# Designing a minibinder against a Micromonosporaceae DUF3224 domain-containing protein

The target is a DUF3224 domain-containing protein from Micromonosporaceae.

Target sequence: MTERATGTFTTAFEPLTSDDETIGRMRVRKTISGDLTGSGVAEMMSVGTAVEGSAGYVAIDRITGTLGGRQGSFVLQHFGLMARGQGTLTVSVVPDSGTGELTGLTGFFDIVNENGVHTYTFDYELS

Starting binder: MTREELKKLLEKFAKQKGAQHPVTVFLRTPDGKKKIFNAVAEVERDENGELVATITSDKGTIIITEEDAPNVKINPIHPDGNHI

The predicted pose of the binder on its target:
Amino acid sequence: MTERATGTFTTAFEPLTSDDETIGRMRVRKTISGDLTGSGVAEMMSVGTAVEGSAGYVAIDRITGTLGGRQGSFVLQHFGLMARGQGTLTVSVVPDSGTGELTGLTGFFDIVNENGVHTYTFDYELS
Amino acid sequence: MTREELKKLLEKFAKQKGAQHPVTVFLRTPDGKKKIFNAVAEVERDENGELVATITSDKGTIIITEEDAPNVKINPIHPDGNHI
């Protein structure tokens, strides 16, 4: 049975050392509110190119908290590409990453950022 | 980048008060060397209304204003705001 969680989150970025300075590395800390309530810590790698609006990032994002009354943790994988301002983003639950009451969690995150407000829609299943 | 392009970008960032923007920075230093690095940008208007970008990396912080446009290009990882 597919369920849907919605809410908001905030982010704080911490630049990390990278051996190749053309590849960005950031730690991202999230505070998450709404149907998913808790915190997240992500590590992001990114490249912005010399062409405006062309960039890419990947991230691994561990979320800990309560989802629809169920307590546990899970991992999200981000894959984002931007080609001259036109982009795609996939954010998926890493298979079998759920713990506690979130064991067996699968799903996809959708994120919208308008004026600094991050709104998410998380379509998920528990098996 | 042109001064007009940099101003437009900094205005866009400043509208998101308190927001942090992951960016790649292309910088030409005064000694003519070119640097490419990744950082977090925060943009505010100072007391005179001038747009001021604070660019923070693991190596430190630099300040960028419109006057730096001939020597800098800033490319956001998320042009419409971060999505992470």

All structures and binding effects described here are computed predictions, and none is an experimental measurement.

## The binder's first and second strands

What does N38Y do in the binder's second strand?

Result: The mutant is predicted to bind far more weakly than the starting design, which remains the current lead. N38 hydrogen-bonds to the backbone of target E21 and T22. Tyrosine gives up the E21 bond and reaches target V47 and G48, while binder I77 loses its packing. The larger ring may disturb the fit elsewhere.

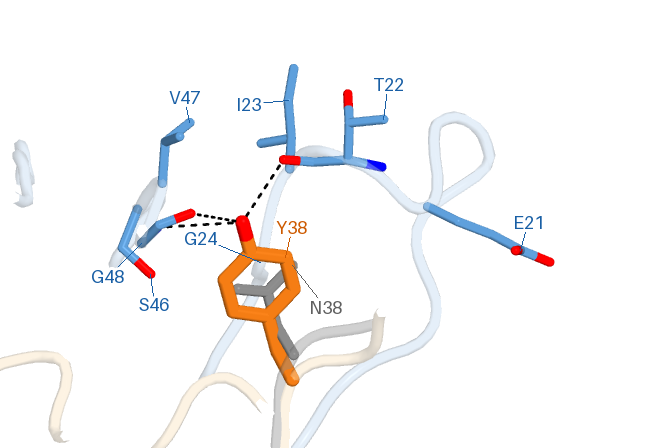
N38Y, with the old side chain gray, the new one orange, and target residues including E21, T22 and G48 blue. Dashes in these pictures mark polar contacts in a single prediction; the text goes by what most predictions agree on, which may be fewer bonds.

What if the first strand changes too, in F26T+N38Y?

Result: This pair is predicted to bind more weakly than the current lead. Y38 makes the same contacts as before, but threonine lacks F26's packing against target T49 and A50. The contacts do not explain why the penalty is smaller than for N38Y alone.

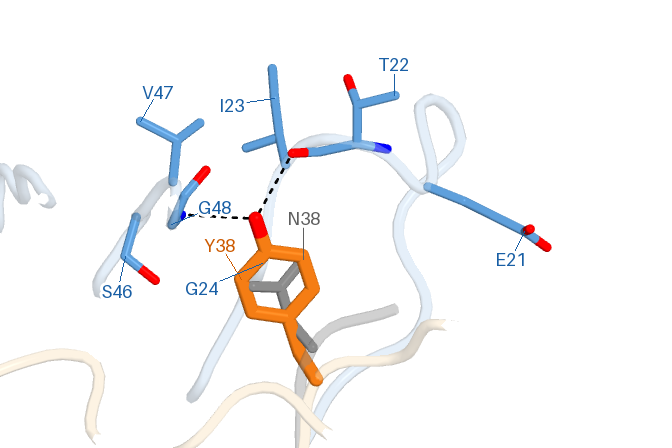
N38Y near target E21, T22, V47 and G48.

How does F26L+F37N+P76K, spread across three strands, fare?

Result: Weaker binding is predicted, and the binder shifts position. Leucine also fails to replace F26 against target T49 and A50, suggesting that the ring's reach matters. Binder positions 37 and 76 only graze the target before and after, though their swaps may contribute.

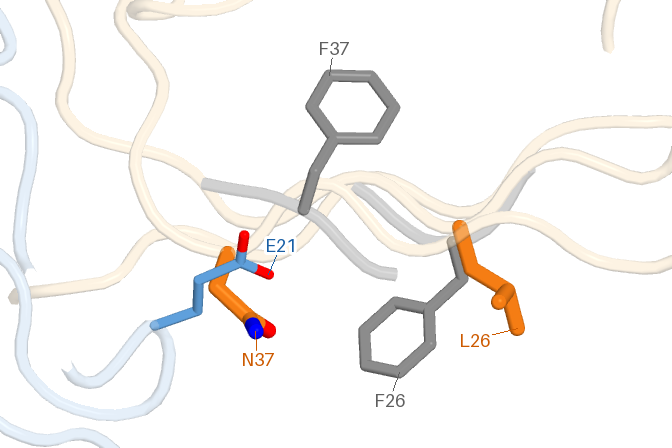
F26L and F37N near target E21, with the old binder laid onto the new pose.

## The C-terminal loop and the first helix

What follows from I77T+N82H in the binder's C-terminal loop?

Result: The mutant is predicted to bind more weakly. Position 77 trades target S46 and Y57 for A55, and histidine loses N82's hydrogen bonds to target N113 and H118. Binder I84 also loses contact with target F13, V28 and K30, so the tail seems to loosen.

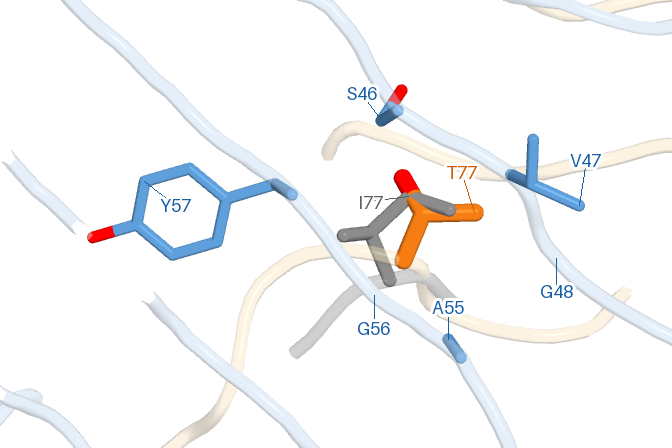
I77T near target S46, A55 and Y57.

What about H83Q in the same loop?

Result: It is predicted to bind more tightly and becomes the current lead. H83 rests against target I111, V112 and N113, whereas glutamine only brushes Y57, L89 and I111. Binder I77 gains packing with target M44, but the contacts offer no clear explanation.

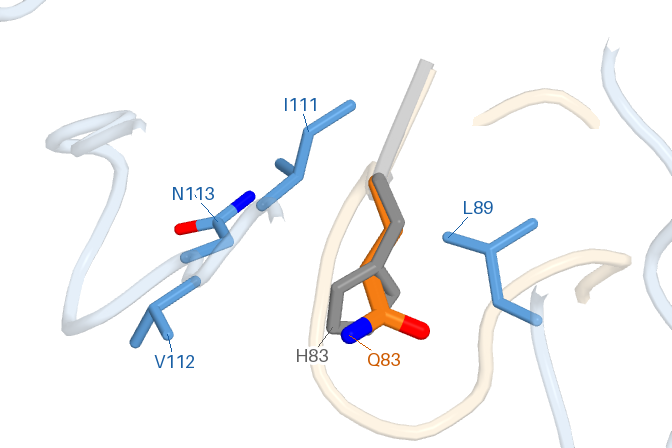
H83Q near target L89, I111, V112 and N113.

Does K12R in the first helix make a difference?

Result: Predicted binding is about the same, and the swap is not kept. Both side chains are positively charged, and neither holds a lasting contact with the target.

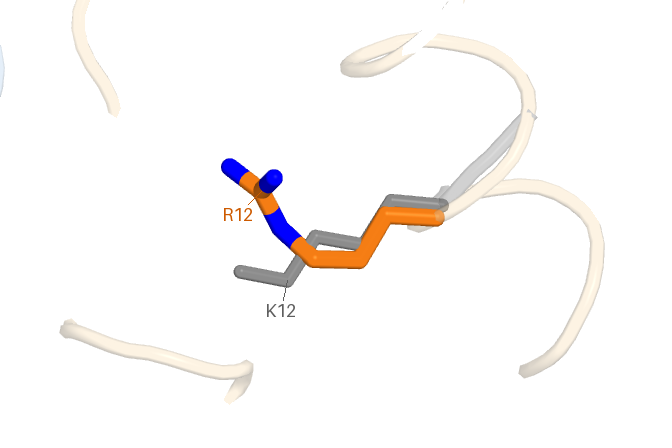
K12R, with no target residue close enough to be drawn.

How does I36V+P79N, in the second strand and C-terminal loop, compare?

Result: The pair is predicted to bind more tightly, and both swaps join the current lead. Position 36 still touches target T22. N79 keeps proline's contact with target M82 and adds a hydrogen bond to the G85 backbone, while binder Q16 and D80 gain bonds to target N113. These polar contacts may explain the gain, though neither swap is tested alone.

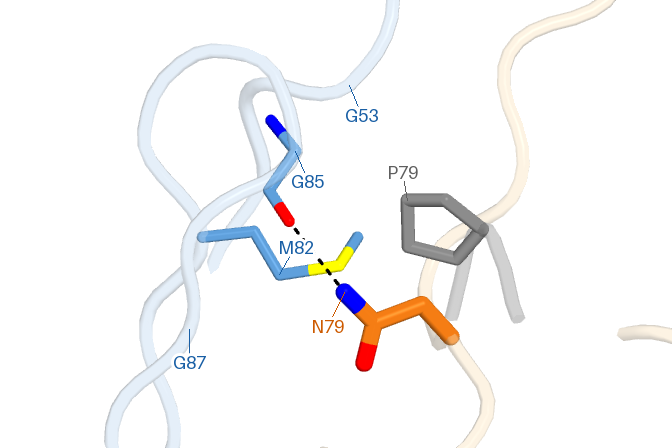
P79N near target M82 and G85.

What happens with the loop swaps Q16R+K59T+I77T?

Result: Together they are predicted to weaken binding. Arginine exchanges Q16's hydrogen bond to target N113 for one to the G116 backbone, and T77 loses isoleucine's packing against target S46. Position 59 has no stable contact either way, so the other swaps seem likelier causes.

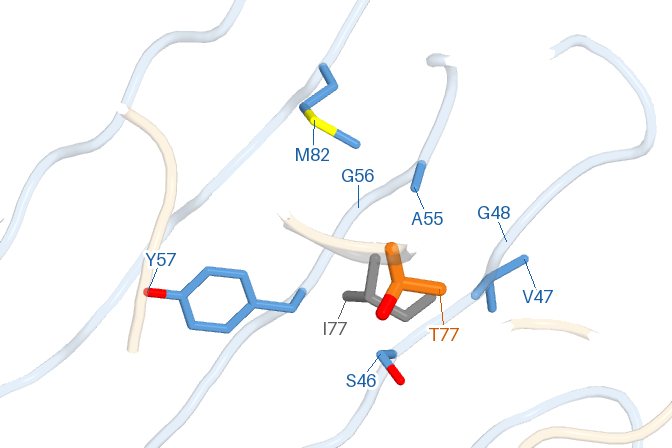
I77T near target S46, G48, A55 and M82.

And P76F+I77L+D80N, where the fifth strand enters the C-terminal loop?

Result: This mutant is predicted to bind more weakly. F76 only grazes target M82, L77 loosens the contact with target S46, and N80 replaces backbone pairing with target N113 by a bond to the N115 backbone. Binder H78 and N79 also lose packing, which suggests a less well seated loop.

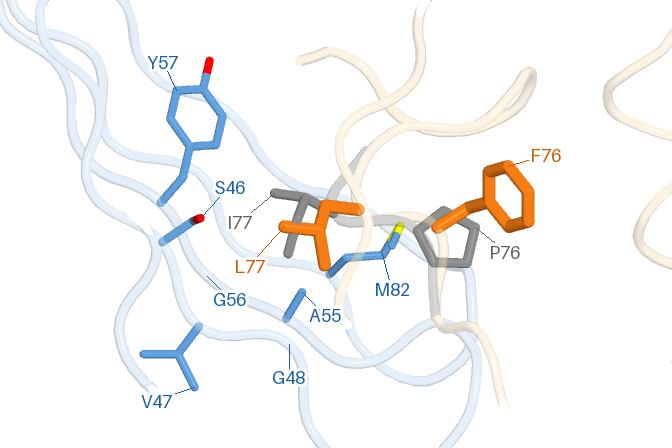
I77L and P76F near target S46, A55 and M82.

## The strands facing target F13, T22 and G48

What does N38D do in the second strand?

Result: It is predicted to bind more weakly. Aspartate bonds to the backbone of target G24 instead of E21 and T22. Although similar in size to asparagine, it lacks the amide's hydrogen-bond donor and brings negative charge near target E21, either of which could hurt.

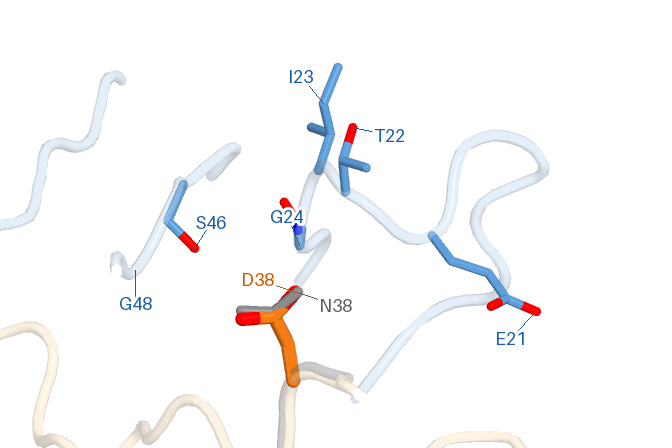
N38D near target E21, T22 and G24.

How does K73I+N75T+G81S, in the fifth strand and following loop, fare?

Result: Tighter binding is predicted, and all three swaps enter the current lead. I73 packs against target A50, where lysine bonded to the backbone. T75 keeps the bond to the target T49 backbone, gives up those to V51, G53 and S54, and nestles against G48 and T49. Position 81 stays marginal. Beta-branched side chains suit strands and may fit this surface better, though no swap is isolated.

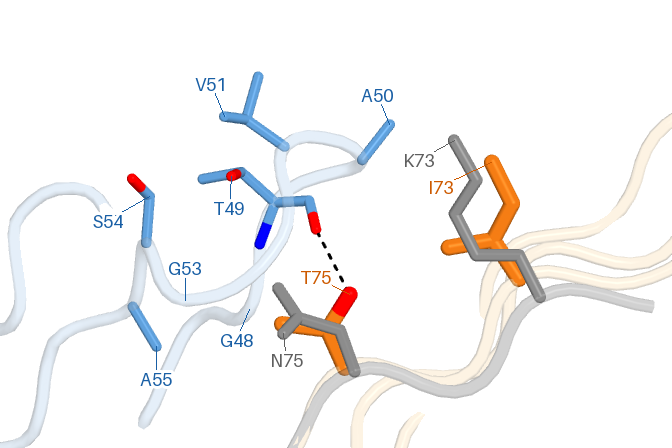
N75T and K73I near target G48, T49 and A50.

What does T24I do in the first strand?

Result: The mutant is predicted to bind far more weakly, with no reliable placement on the target. T24 lies against target G48 and hydrogen-bonds to its backbone. Isoleucine is bulkier and has no hydroxyl, so it probably cannot match that close fit.

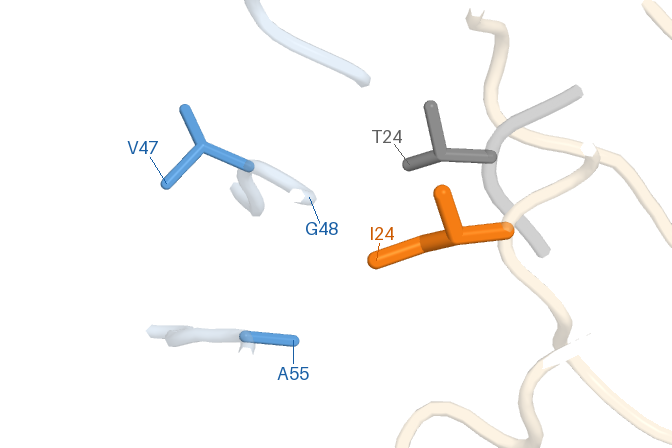
T24I near target V47, G48 and A55.

What about P22G on the same strand?

Result: It is predicted to bind more weakly. Proline's ring rests on target F13 and M44, whereas glycine scarcely reaches F13. Lost hydrophobic contact and a more flexible backbone are both plausible causes.

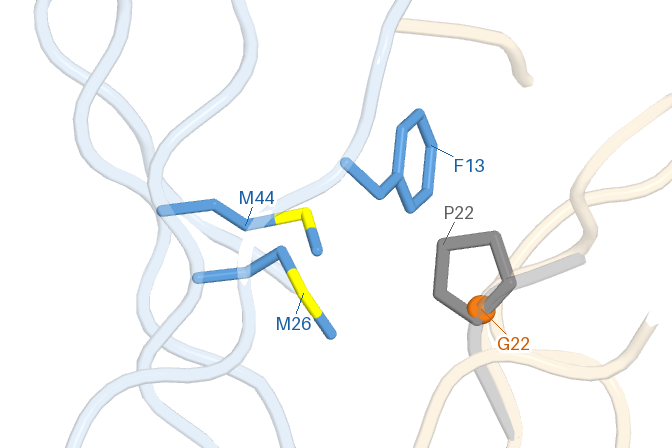
P22G near target F13, M26 and M44.

## The binder's tail and the wider contact face

How does F26L+Q83Y, in the first strand and tail, compare?

Result: Predicted binding is far weaker. Leucine loses F26's packing against target G48, T49 and A50. In the current lead, Q83 touches target I111 and hydrogen-bonds to H118; tyrosine loses both interactions but keeps the backbone bond to target Y57. Either swap could contribute.

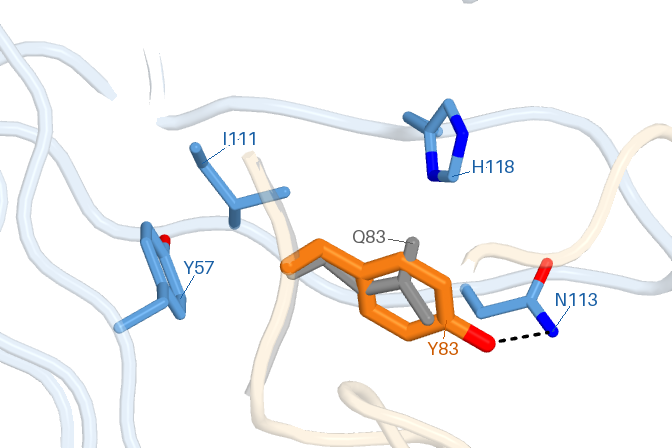
Q83Y near target Y57, I111, N113 and H118.

What does Q83L do alone?

Result: Predicted binding is essentially unchanged, so Q83 stays. Leucine keeps the backbone bond to target Y57 and adds packing against V112, perhaps offsetting the lost hydrogen bond to target H118.

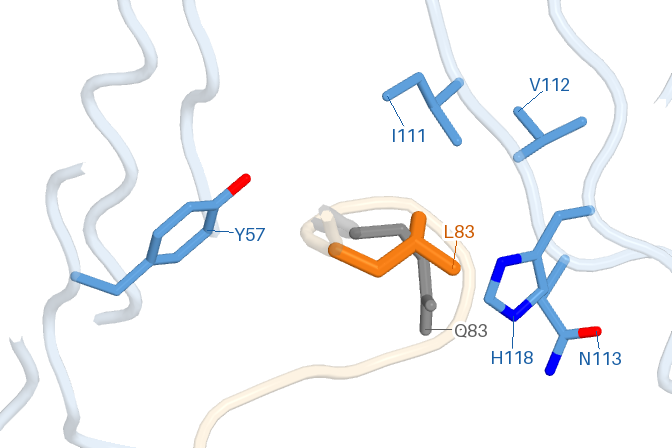
Q83L near target Y57, V112 and H118.

What follows from I73Y+I84N, in the fifth strand and at the last residue?

Result: The pair is predicted to bind far more weakly. Y73 still touches target A50 and adds a bond to the E52 backbone. Asparagine, however, abandons I84's place among target F13, M44, Y57 and H78. Losing that hydrophobic anchor is the likelier cause.

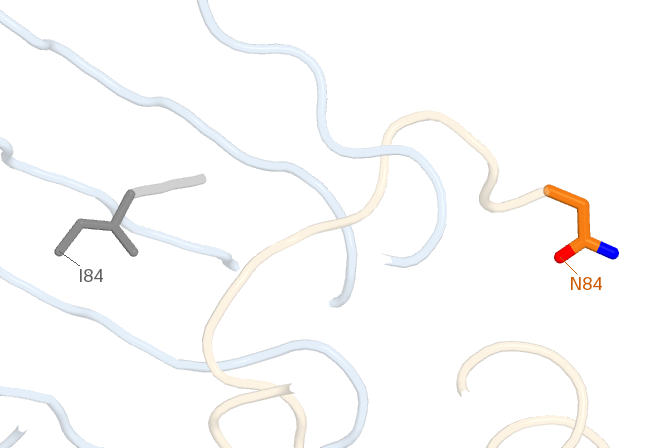
I84N, with the old binder laid onto the new pose and no target residue close enough to be drawn.

How does F37H+N38D fare in the second strand?

Result: Far weaker binding is predicted. D38 touches target G24 but lacks N38's bonds to E21 and T22, and H37 loses a glancing contact with target E21. The drop exceeds that of N38D alone, but the current lead has changed too, so F37H cannot be singled out.

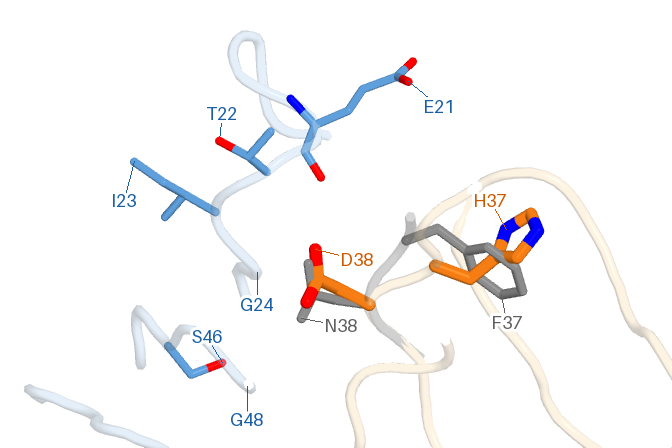
N38D and F37H near target E21, T22 and G24.

What happens with H78V+D80S in the C-terminal loop?

Result: The mutant is predicted to bind more weakly. Position 78 still meets target Y57, and position 80 still pairs with the target N113 backbone. Binder Q83 loses packing against target H118, but otherwise the contacts explain little.

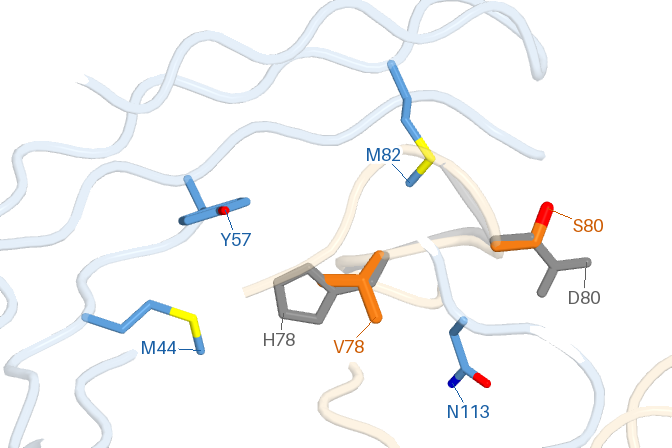
D80S and H78V near target Y57 and N113.

What about Q20I+V40T, in the loop before the first strand and in the second strand?

Result: This pair is predicted to bind far more weakly. I20 still touches target F13 but cannot make glutamine's hydrogen bond to its backbone. The more polar T40 retains target P15 and M26 but loses F13. Both swaps remove an interaction with F13, which may explain the drop.

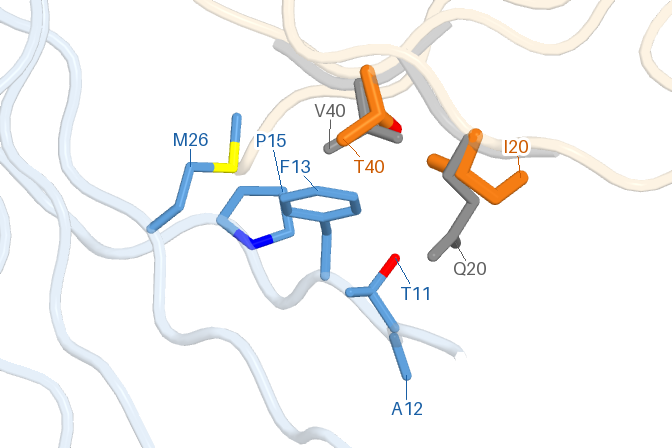
V40T and Q20I near target F13, P15 and M26.

## The whole interface

The best design carries I36V+K73I+N75T+P79N+G81S+H83Q and is predicted to bind far more tightly than the start.

Final binder: MTREELKKLLEKFAKQKGAQHPVTVFLRTPDGKKKVFNAVAEVERDENGELVATITSDKGTIIITEEDAPNVIITPIHNDSNQI

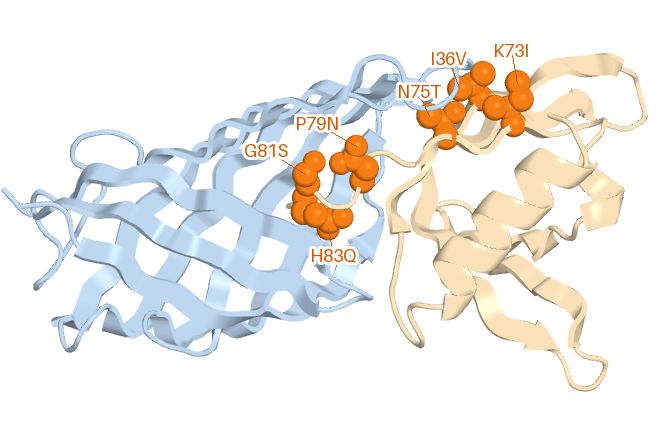
The final complex, with the target pale blue, the binder pale orange and side chains that differ from the start as orange spheres.

The predictions favor nonpolar side chains around target F13, M26, M44 and Y57, supplied by binder P22, V40, I77 and I84. Along target G48 to A50, they favor a small hydroxyl-bearing residue at binder position 24, an aromatic ring at 26, and the beta-branched pair I73 and T75. Neutral amides at binder positions 20, 38 and 79 suit exposed target backbone, while position 83 accepts glutamine or leucine.

Single swaps argue against glycine at 22, isoleucine at 24, and tyrosine or aspartate at 38. Combined swaps suggest, less directly, avoiding smaller side chains at 26, polar ones at 40, 77 or 84, and changes that break the C-terminal loop's bonds to target N113 and H118.